The binder covered a mostly helical surface on an XRE family transcriptional regulator, where exposed tryptophan, phenylalanine and tyrosine side chains lay among charged residues. All structures here were modeled, so every effect on binding is a prediction rather than a measurement.

Target sequence: MEKINNNLTSWDDHLDNKYGKQGTTTREKYEQEFEAFKIGVLIQEARKKQHLTQEQLAEKVGTTKNYISRIENNASDIRLSTLMRIISEGLGGHLKLSVDI

Starting minibinder, 77 residues: MSLSPEQKADMLKSFSKRFKGRDSGAAIMFSAVIDRAKNGDLDEVEEVFKEELEETDNPFLKTFLTDALEYVKSLKQ

Computed backbone of the complex, before any changes:
């Protein structure tokens, strides 16, 4: 049921209309890409706070600048172990995860 | 059809909460947009999204900004 009694369309309602409700195939693909984008942004933010270039971060982690650049723009294929290495060895941080069900 | 500046800002904050980091570049961009929306100037919000869409090479950010433009346009009706 749409929010008929409210003339205001929320962002979540906008996504529901465009991609379907949460739990559907199309909506879940959107949500997966959104999370991958957020991961890339978080890595870039943390790197900049440490005053590191992409090349310097790559050297700390043992990978290439091009790989860091790709992950910061699209982390859809990042392995959890690689993410943890970037955060701990590259950025000196700690990864905490939560899951909403 | 018309939203108060507060309602517009609340809806834009709802759309930006999909970013969990406060210091991300996207969150900073949406914070600046939210500040402009407090005055009810959705035309400026639309222009900011159009400029960012033109400048980015990130495929998902393009998708996200296209969706955001559609959303902002719907708020103007």

Each variant was made from the best design so far and compared with it. Mutations always refer to the binder.

Arg18Ala/Phe64Gln changed two residues that lay against target Trp11 and Phe34, the arginine also forming salt bridges with target Asp12 and Glu31. The variant ranked worse. It could not be placed reliably, perhaps because both mutations withdrew cover from the same aromatic patch.

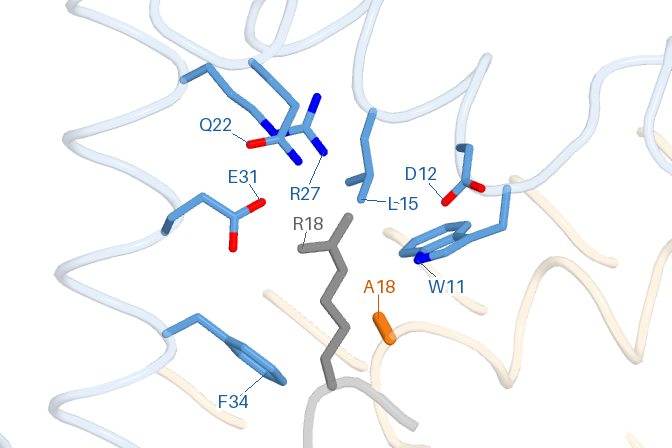
Arg18Ala near target Trp11, Asp12, Glu31 and Phe34, with the old side chain gray, the new one orange and target residues blue. Dashes in these pictures mark polar contacts in a single prediction; the text goes by what most predictions agree on, which may be fewer bonds.

Arg18Lys/Gly25Ala altered the same arginine and a glycine that grazed target Val41 and Glu45. The ranking was essentially unchanged, and neither mutation was kept. The lysine held target Glu31 and Phe34 but gave up Trp11 and Asp12, while the alanine settled against target Val41.

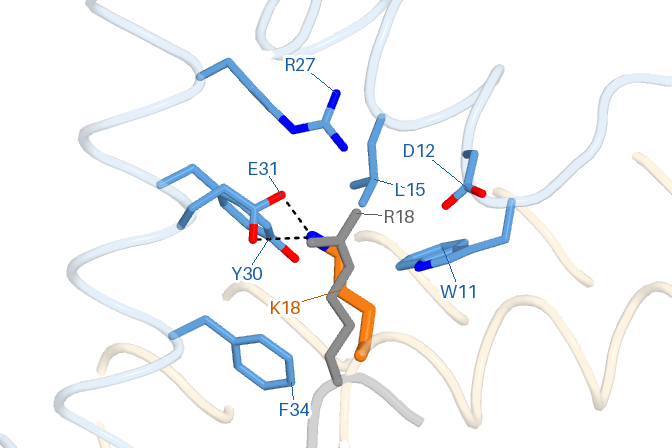
Arg18Lys with target Trp11, Asp12, Glu31 and Phe34.

In Phe19Leu/Phe60Met/Glu70Gln, both phenylalanines had rested on target Phe34 and Phe37, with binder Phe60 also reaching target Tyr30 and Glu33. The glutamate had paired with target Lys18. The result was a predicted loss, with no dependable binding geometry. Removing the rings or the charge could each have contributed.

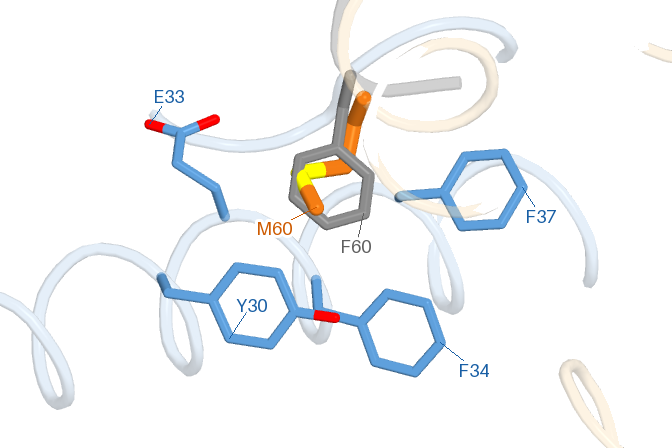
Phe60Met with target Tyr30, Glu33, Phe34 and Phe37.

Lys20Arg/Asp67Glu/Glu70Asp exchanged a loop lysine without steady contacts and two helix 4 acids paired with target Lys18. Binder Asp67 also touched target Trp11 and hydrogen-bonded to target Tyr19 and, through backbone, His14. This was computed to be unfavorable, and the model was uncertain of the placement. Every charge was conserved, suggesting that side-chain length or shape mattered.

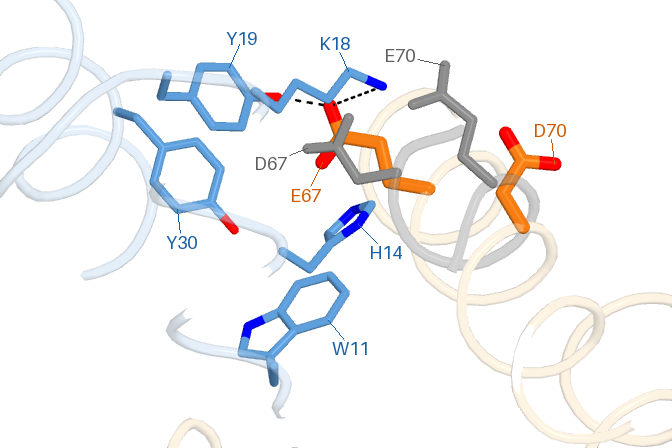
Asp67Glu and Glu70Asp with target Trp11, His14, Lys18 and Tyr19.

Leu3Arg/Ala68Leu replaced a leucine touching target Leu8 and an alanine just within reach of target Trp11. It ranked about level and was set aside. The binder shifted, the arginine found no steady partner and the new leucine met target Trp11, so one nonpolar contact may have offset another.

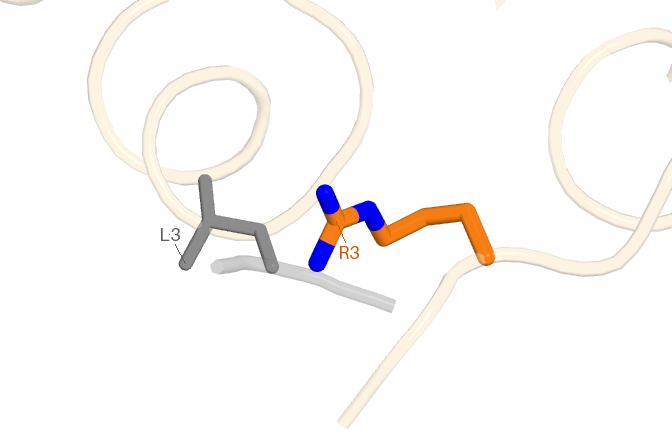
Leu3Arg, with the old binder overlaid on the new pose and no target residue near enough to draw.

Phe15Met/Arg18Lys/Asn58Tyr involved a helix 1 ring on target Trp11, the arginine bridging target Asp12 and Glu31, and a loop asparagine against target Phe37 and Asn73. The variant ranked better and became the best design so far. The methionine stayed on target Trp11, and the lysine paired with target Glu31 and made a backbone hydrogen bond with Lys38. The tyrosine added target Val41 and a hydrogen bond to Gln44. Its wider reach was a plausible cause, though it was not tested alone.

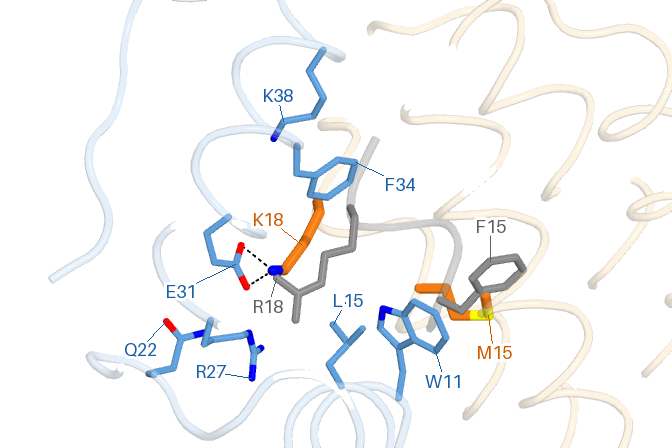
Arg18Lys and Phe15Met with target Trp11, Glu31, Phe34 and Lys38.

Ser14Gly/Ile28Lys/Asp57Thr changed a serine that brushed target Trp11 and two residues with no lasting contacts. A predicted gain followed, and all three were carried forward. The glycine and threonine only skimmed target Trp11 and Asn73, respectively, and the lysine sat near the like charge of target Lys49. Any benefit may have been indirect: binder Lys17 now paired with target Asp12, and binder Ala26 nestled against target Phe37 and Lys38.

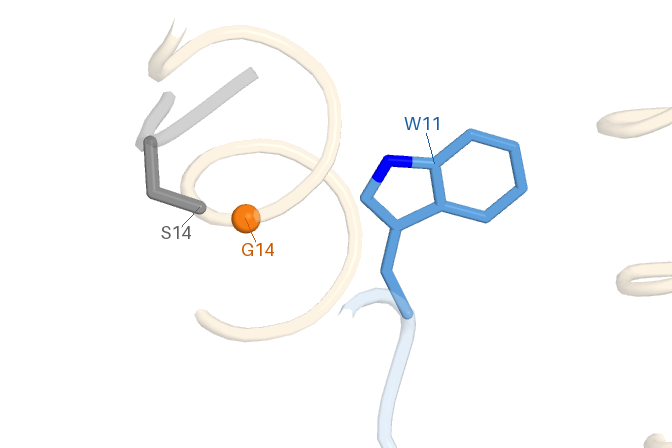
Ser14Gly beside target Trp11.

Ala26Lys/Phe60Leu/Glu70Asn altered that alanine, which also touched target Val41, along with the ring spanning target Tyr30, Glu33, Phe34 and Phe37 and an acid paired with target Lys18. It was expected to reduce affinity sharply. The leucine lost target Tyr30 and Phe34, and the asparagine had no steady partner. The lysine traded the alanine's packing for a backbone hydrogen bond with target Glu45, so losses at all three sites probably added up.

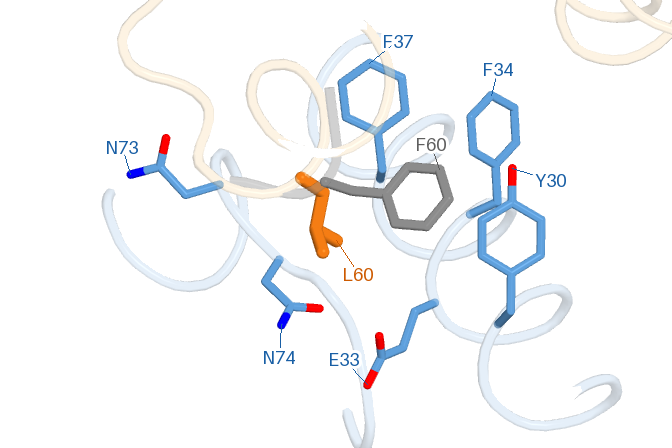
Phe60Leu with target Tyr30, Glu33, Phe34 and Phe37.

Met15Arg/Lys18Arg replaced the methionine on target Trp11 and the lysine contacting target Glu31, Phe34 and Lys38. It ranked far worse. The binder moved, and neither arginine held a contact. Since the starting design had accommodated Arg18, a charge at binder position 15 was the likelier problem.

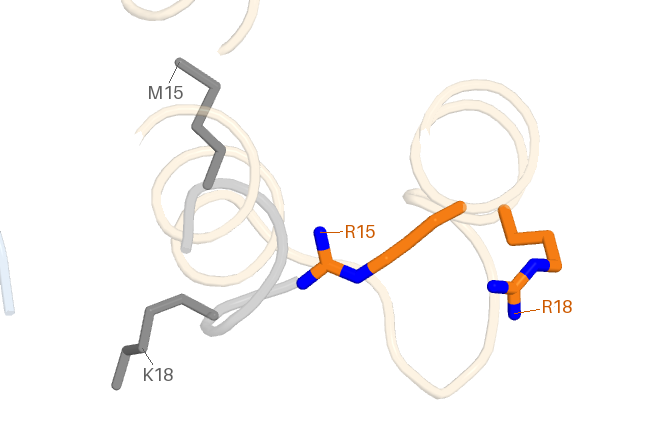
Lys18Arg and Met15Arg, with the old binder overlaid on the new pose and no target residue near enough to draw.

Phe60Asp/Phe64Tyr changed the helix 4 rings lying over the target's Tyr30 to Phe37 stretch and its Trp11, respectively. The predicted loss was large, and no reliable complex emerged. An aspartate among aromatic rings and beside target Glu33 was probably costly, though the added hydroxyl could also have interfered.

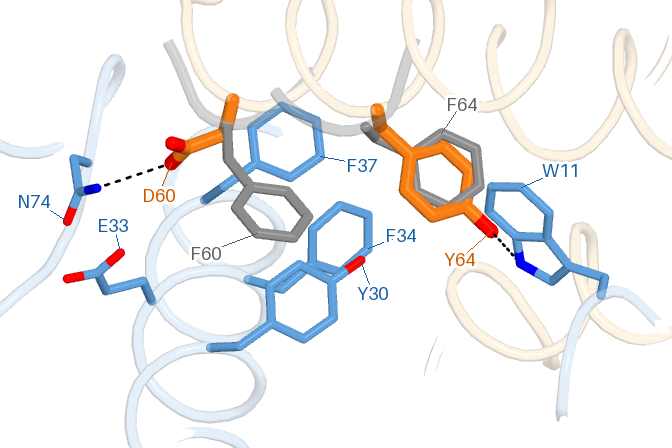
Phe60Asp and Phe64Tyr with target Trp11, Tyr30, Glu33, Phe34 and Phe37.

Asp10Glu/Tyr58Arg swapped an acid without steady contacts and the tyrosine touching target Phe37, Val41, Gln44 and Asn73. The computed effect was neutral, so neither was retained. The arginine kept those partners and added a hydrogen bond to the target Glu72 backbone, while the binder shifted and lost some helix 2 packing. A long side chain with a polar end seemed sufficient here.

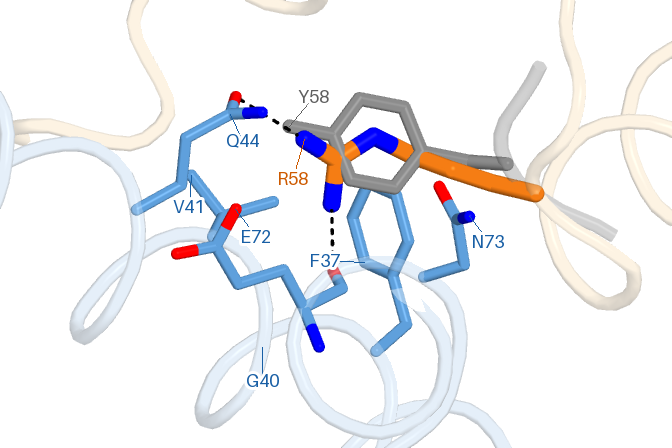
Tyr58Arg with target Phe37, Val41, Gln44, Glu72 and Asn73.

Gly14Ala/Phe19Leu modified the glycine at the edge of target Trp11 and the ring across target Phe34 and Phe37. This was computed to be unfavorable. The leucine reached only Phe34, the alanine made no steady contact, and the shifted binder rearranged its helix 1 salt bridges. Leucine was probably too small to span both target rings.

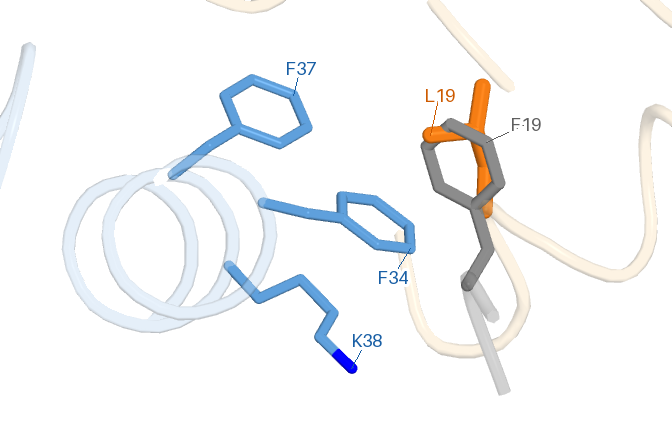
Phe19Leu with target Phe34, Phe37 and Lys38.

Glu6Gln/Phe60His combined a position making no regular contact with the ring over target Tyr30, Glu33, Phe34 and Phe37. The variant ranked much worse. The histidine kept target Glu33 and Phe37 and reached Asn74, but lost Tyr30 and Phe34, and binder Phe19 slipped off target Phe37. With the glutamine still out of contact, the smaller, more polar ring was the probable cause.

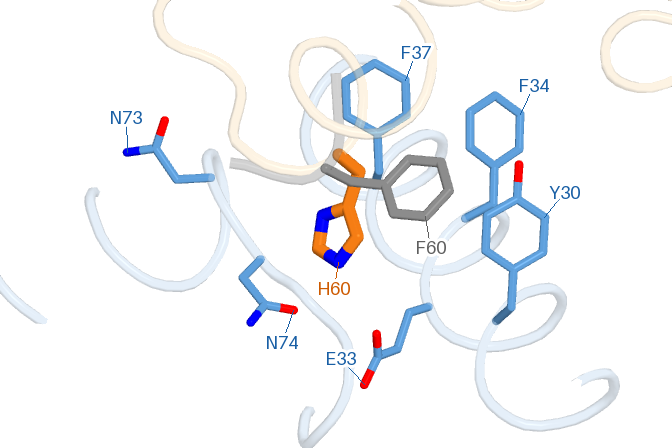
Phe60His with target Tyr30, Glu33, Phe34, Phe37 and Asn74.

Phe64Leu/Asp67Glu/Ala68Ser changed three residues bordering target Trp11, the aspartate also bonding with target His14, Lys18 and Tyr19. A large predicted loss resulted. The leucine touched target Trp11 and Phe34, but the serine only grazed Trp11. The glutamate kept target Lys18 and Tyr19 while losing Trp11 and His14, suggesting a looser fit around the tryptophan.

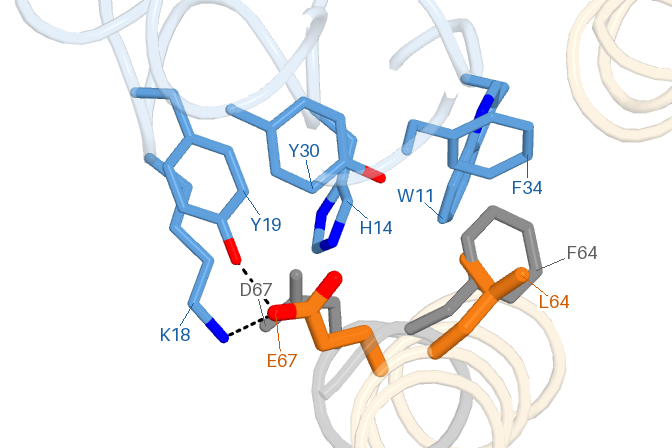
Asp67Glu and Phe64Leu with target Trp11, His14, Lys18, Tyr19 and Phe34.

Phe19Leu/Tyr71Ile replaced the ring on target Phe34 and Phe37 and a tyrosine that covered target Thr9, Ser10, Trp11 and His14, hydrogen-bonding to the Thr9 and Trp11 backbone. It was expected to reduce affinity. The leucine again missed target Phe37, and the isoleucine, lacking a hydroxyl, kept only packing with target Trp11 and His14. Either loss might have been responsible.

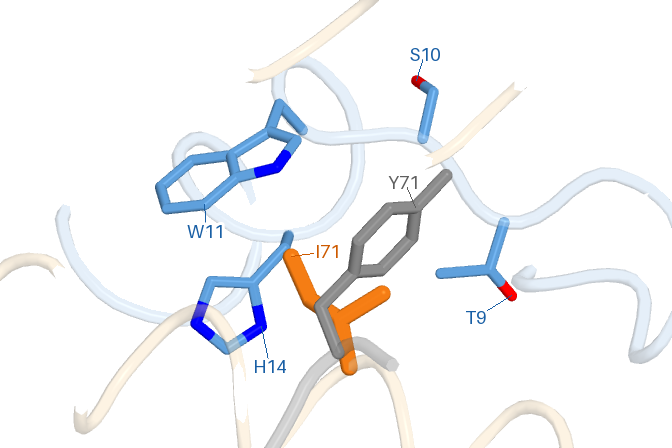
Tyr71Ile with target Thr9, Ser10, Trp11 and His14.

Met1Ser/Asp23Asn changed two loop residues that had no steady target contact in the best design so far. The pair ranked better and was adopted. Neither new residue engaged the target, so the contacts did not explain the result.

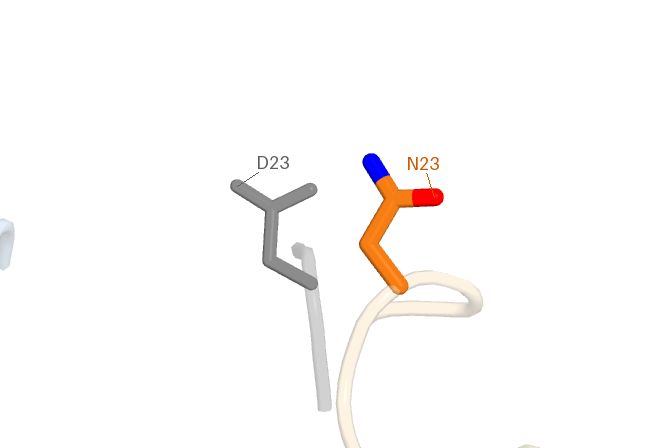
Asp23Asn, with no target residue near enough to draw.

Met15Ile/Tyr58Asp/Asp67Phe altered the methionine on target Trp11, the tyrosine at target Phe37, Val41 and Gln44, and the aspartate bonded to target His14, Lys18 and Tyr19. It was computed to be strongly unfavorable, and its placement was uncertain. Phenylalanine could not supply the aspartate's salt bridge, and a short acid was probably a poor cover for target Phe37 and Val41.

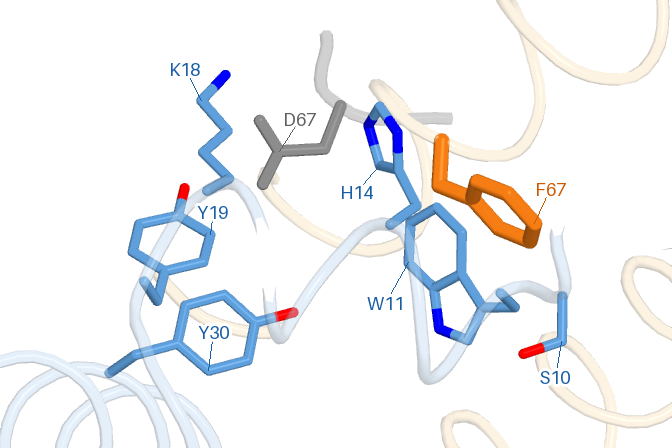
Asp67Phe, overlaid on the earlier design's pose, with target Trp11, His14, Lys18 and Tyr19.

Gly25Ala/Ala27Gly changed two helix 2 residues, the glycine lightly touching target Val41 and Glu45 and the alanine lacking steady contacts. This was expected to enhance affinity, and both were kept. The new alanine rested against target Val41 and Glu45, while the new glycine found no partner. The added methyl may have filled a gap, although Gly25Ala had brought no predicted gain alongside Arg18Lys earlier.

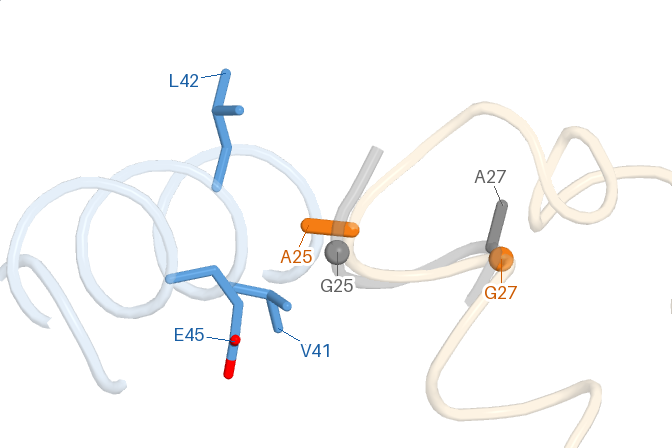
Gly25Ala and Ala27Gly with target Val41, Leu42 and Glu45.

That variant was the best overall, ranking far better than the start with a confidently modeled interface. It carried Met1Ser/Ser14Gly/Phe15Met/Arg18Lys/Asp23Asn/Gly25Ala/Ala27Gly/Ile28Lys/Asp57Thr/Asn58Tyr.

Final sequence: SSLSPEQKADMLKGMSKKFKGRNSAAGKMFSAVIDRAKNGDLDEVEEVFKEELEETTYPFLKTFLTDALEYVKSLKQ

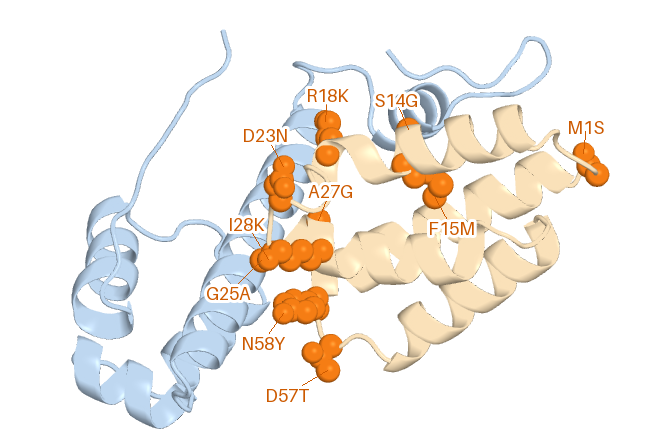
The final complex, with the target pale blue, the binder pale orange and side chains that differ from the start as orange spheres.

The predictions favored broad nonpolar cover of target Trp11, Phe34 and Phe37, supplied by phenylalanines at binder positions 19, 60 and 64, with methionine or phenylalanine at 15. Beside that core, they favored binder Asp67 and Glu70 facing target Lys18, and binder Tyr71 bonding to the target backbone at Thr9 and Trp11. Elsewhere, the preferred binder had lysines at 17 and 18 for target Asp12 and Glu31, alanines at 25 and 26 against target Val41, and a long side chain such as tyrosine or arginine at 58 reaching target Gln44.

Because mutations came in groups, these preferences for individual positions remain inferences. The predictions argued against smaller or more polar replacements for binder Phe19, Phe60 and Phe64, a charge at binder position 15, and lengthening or neutralizing binder Asp67.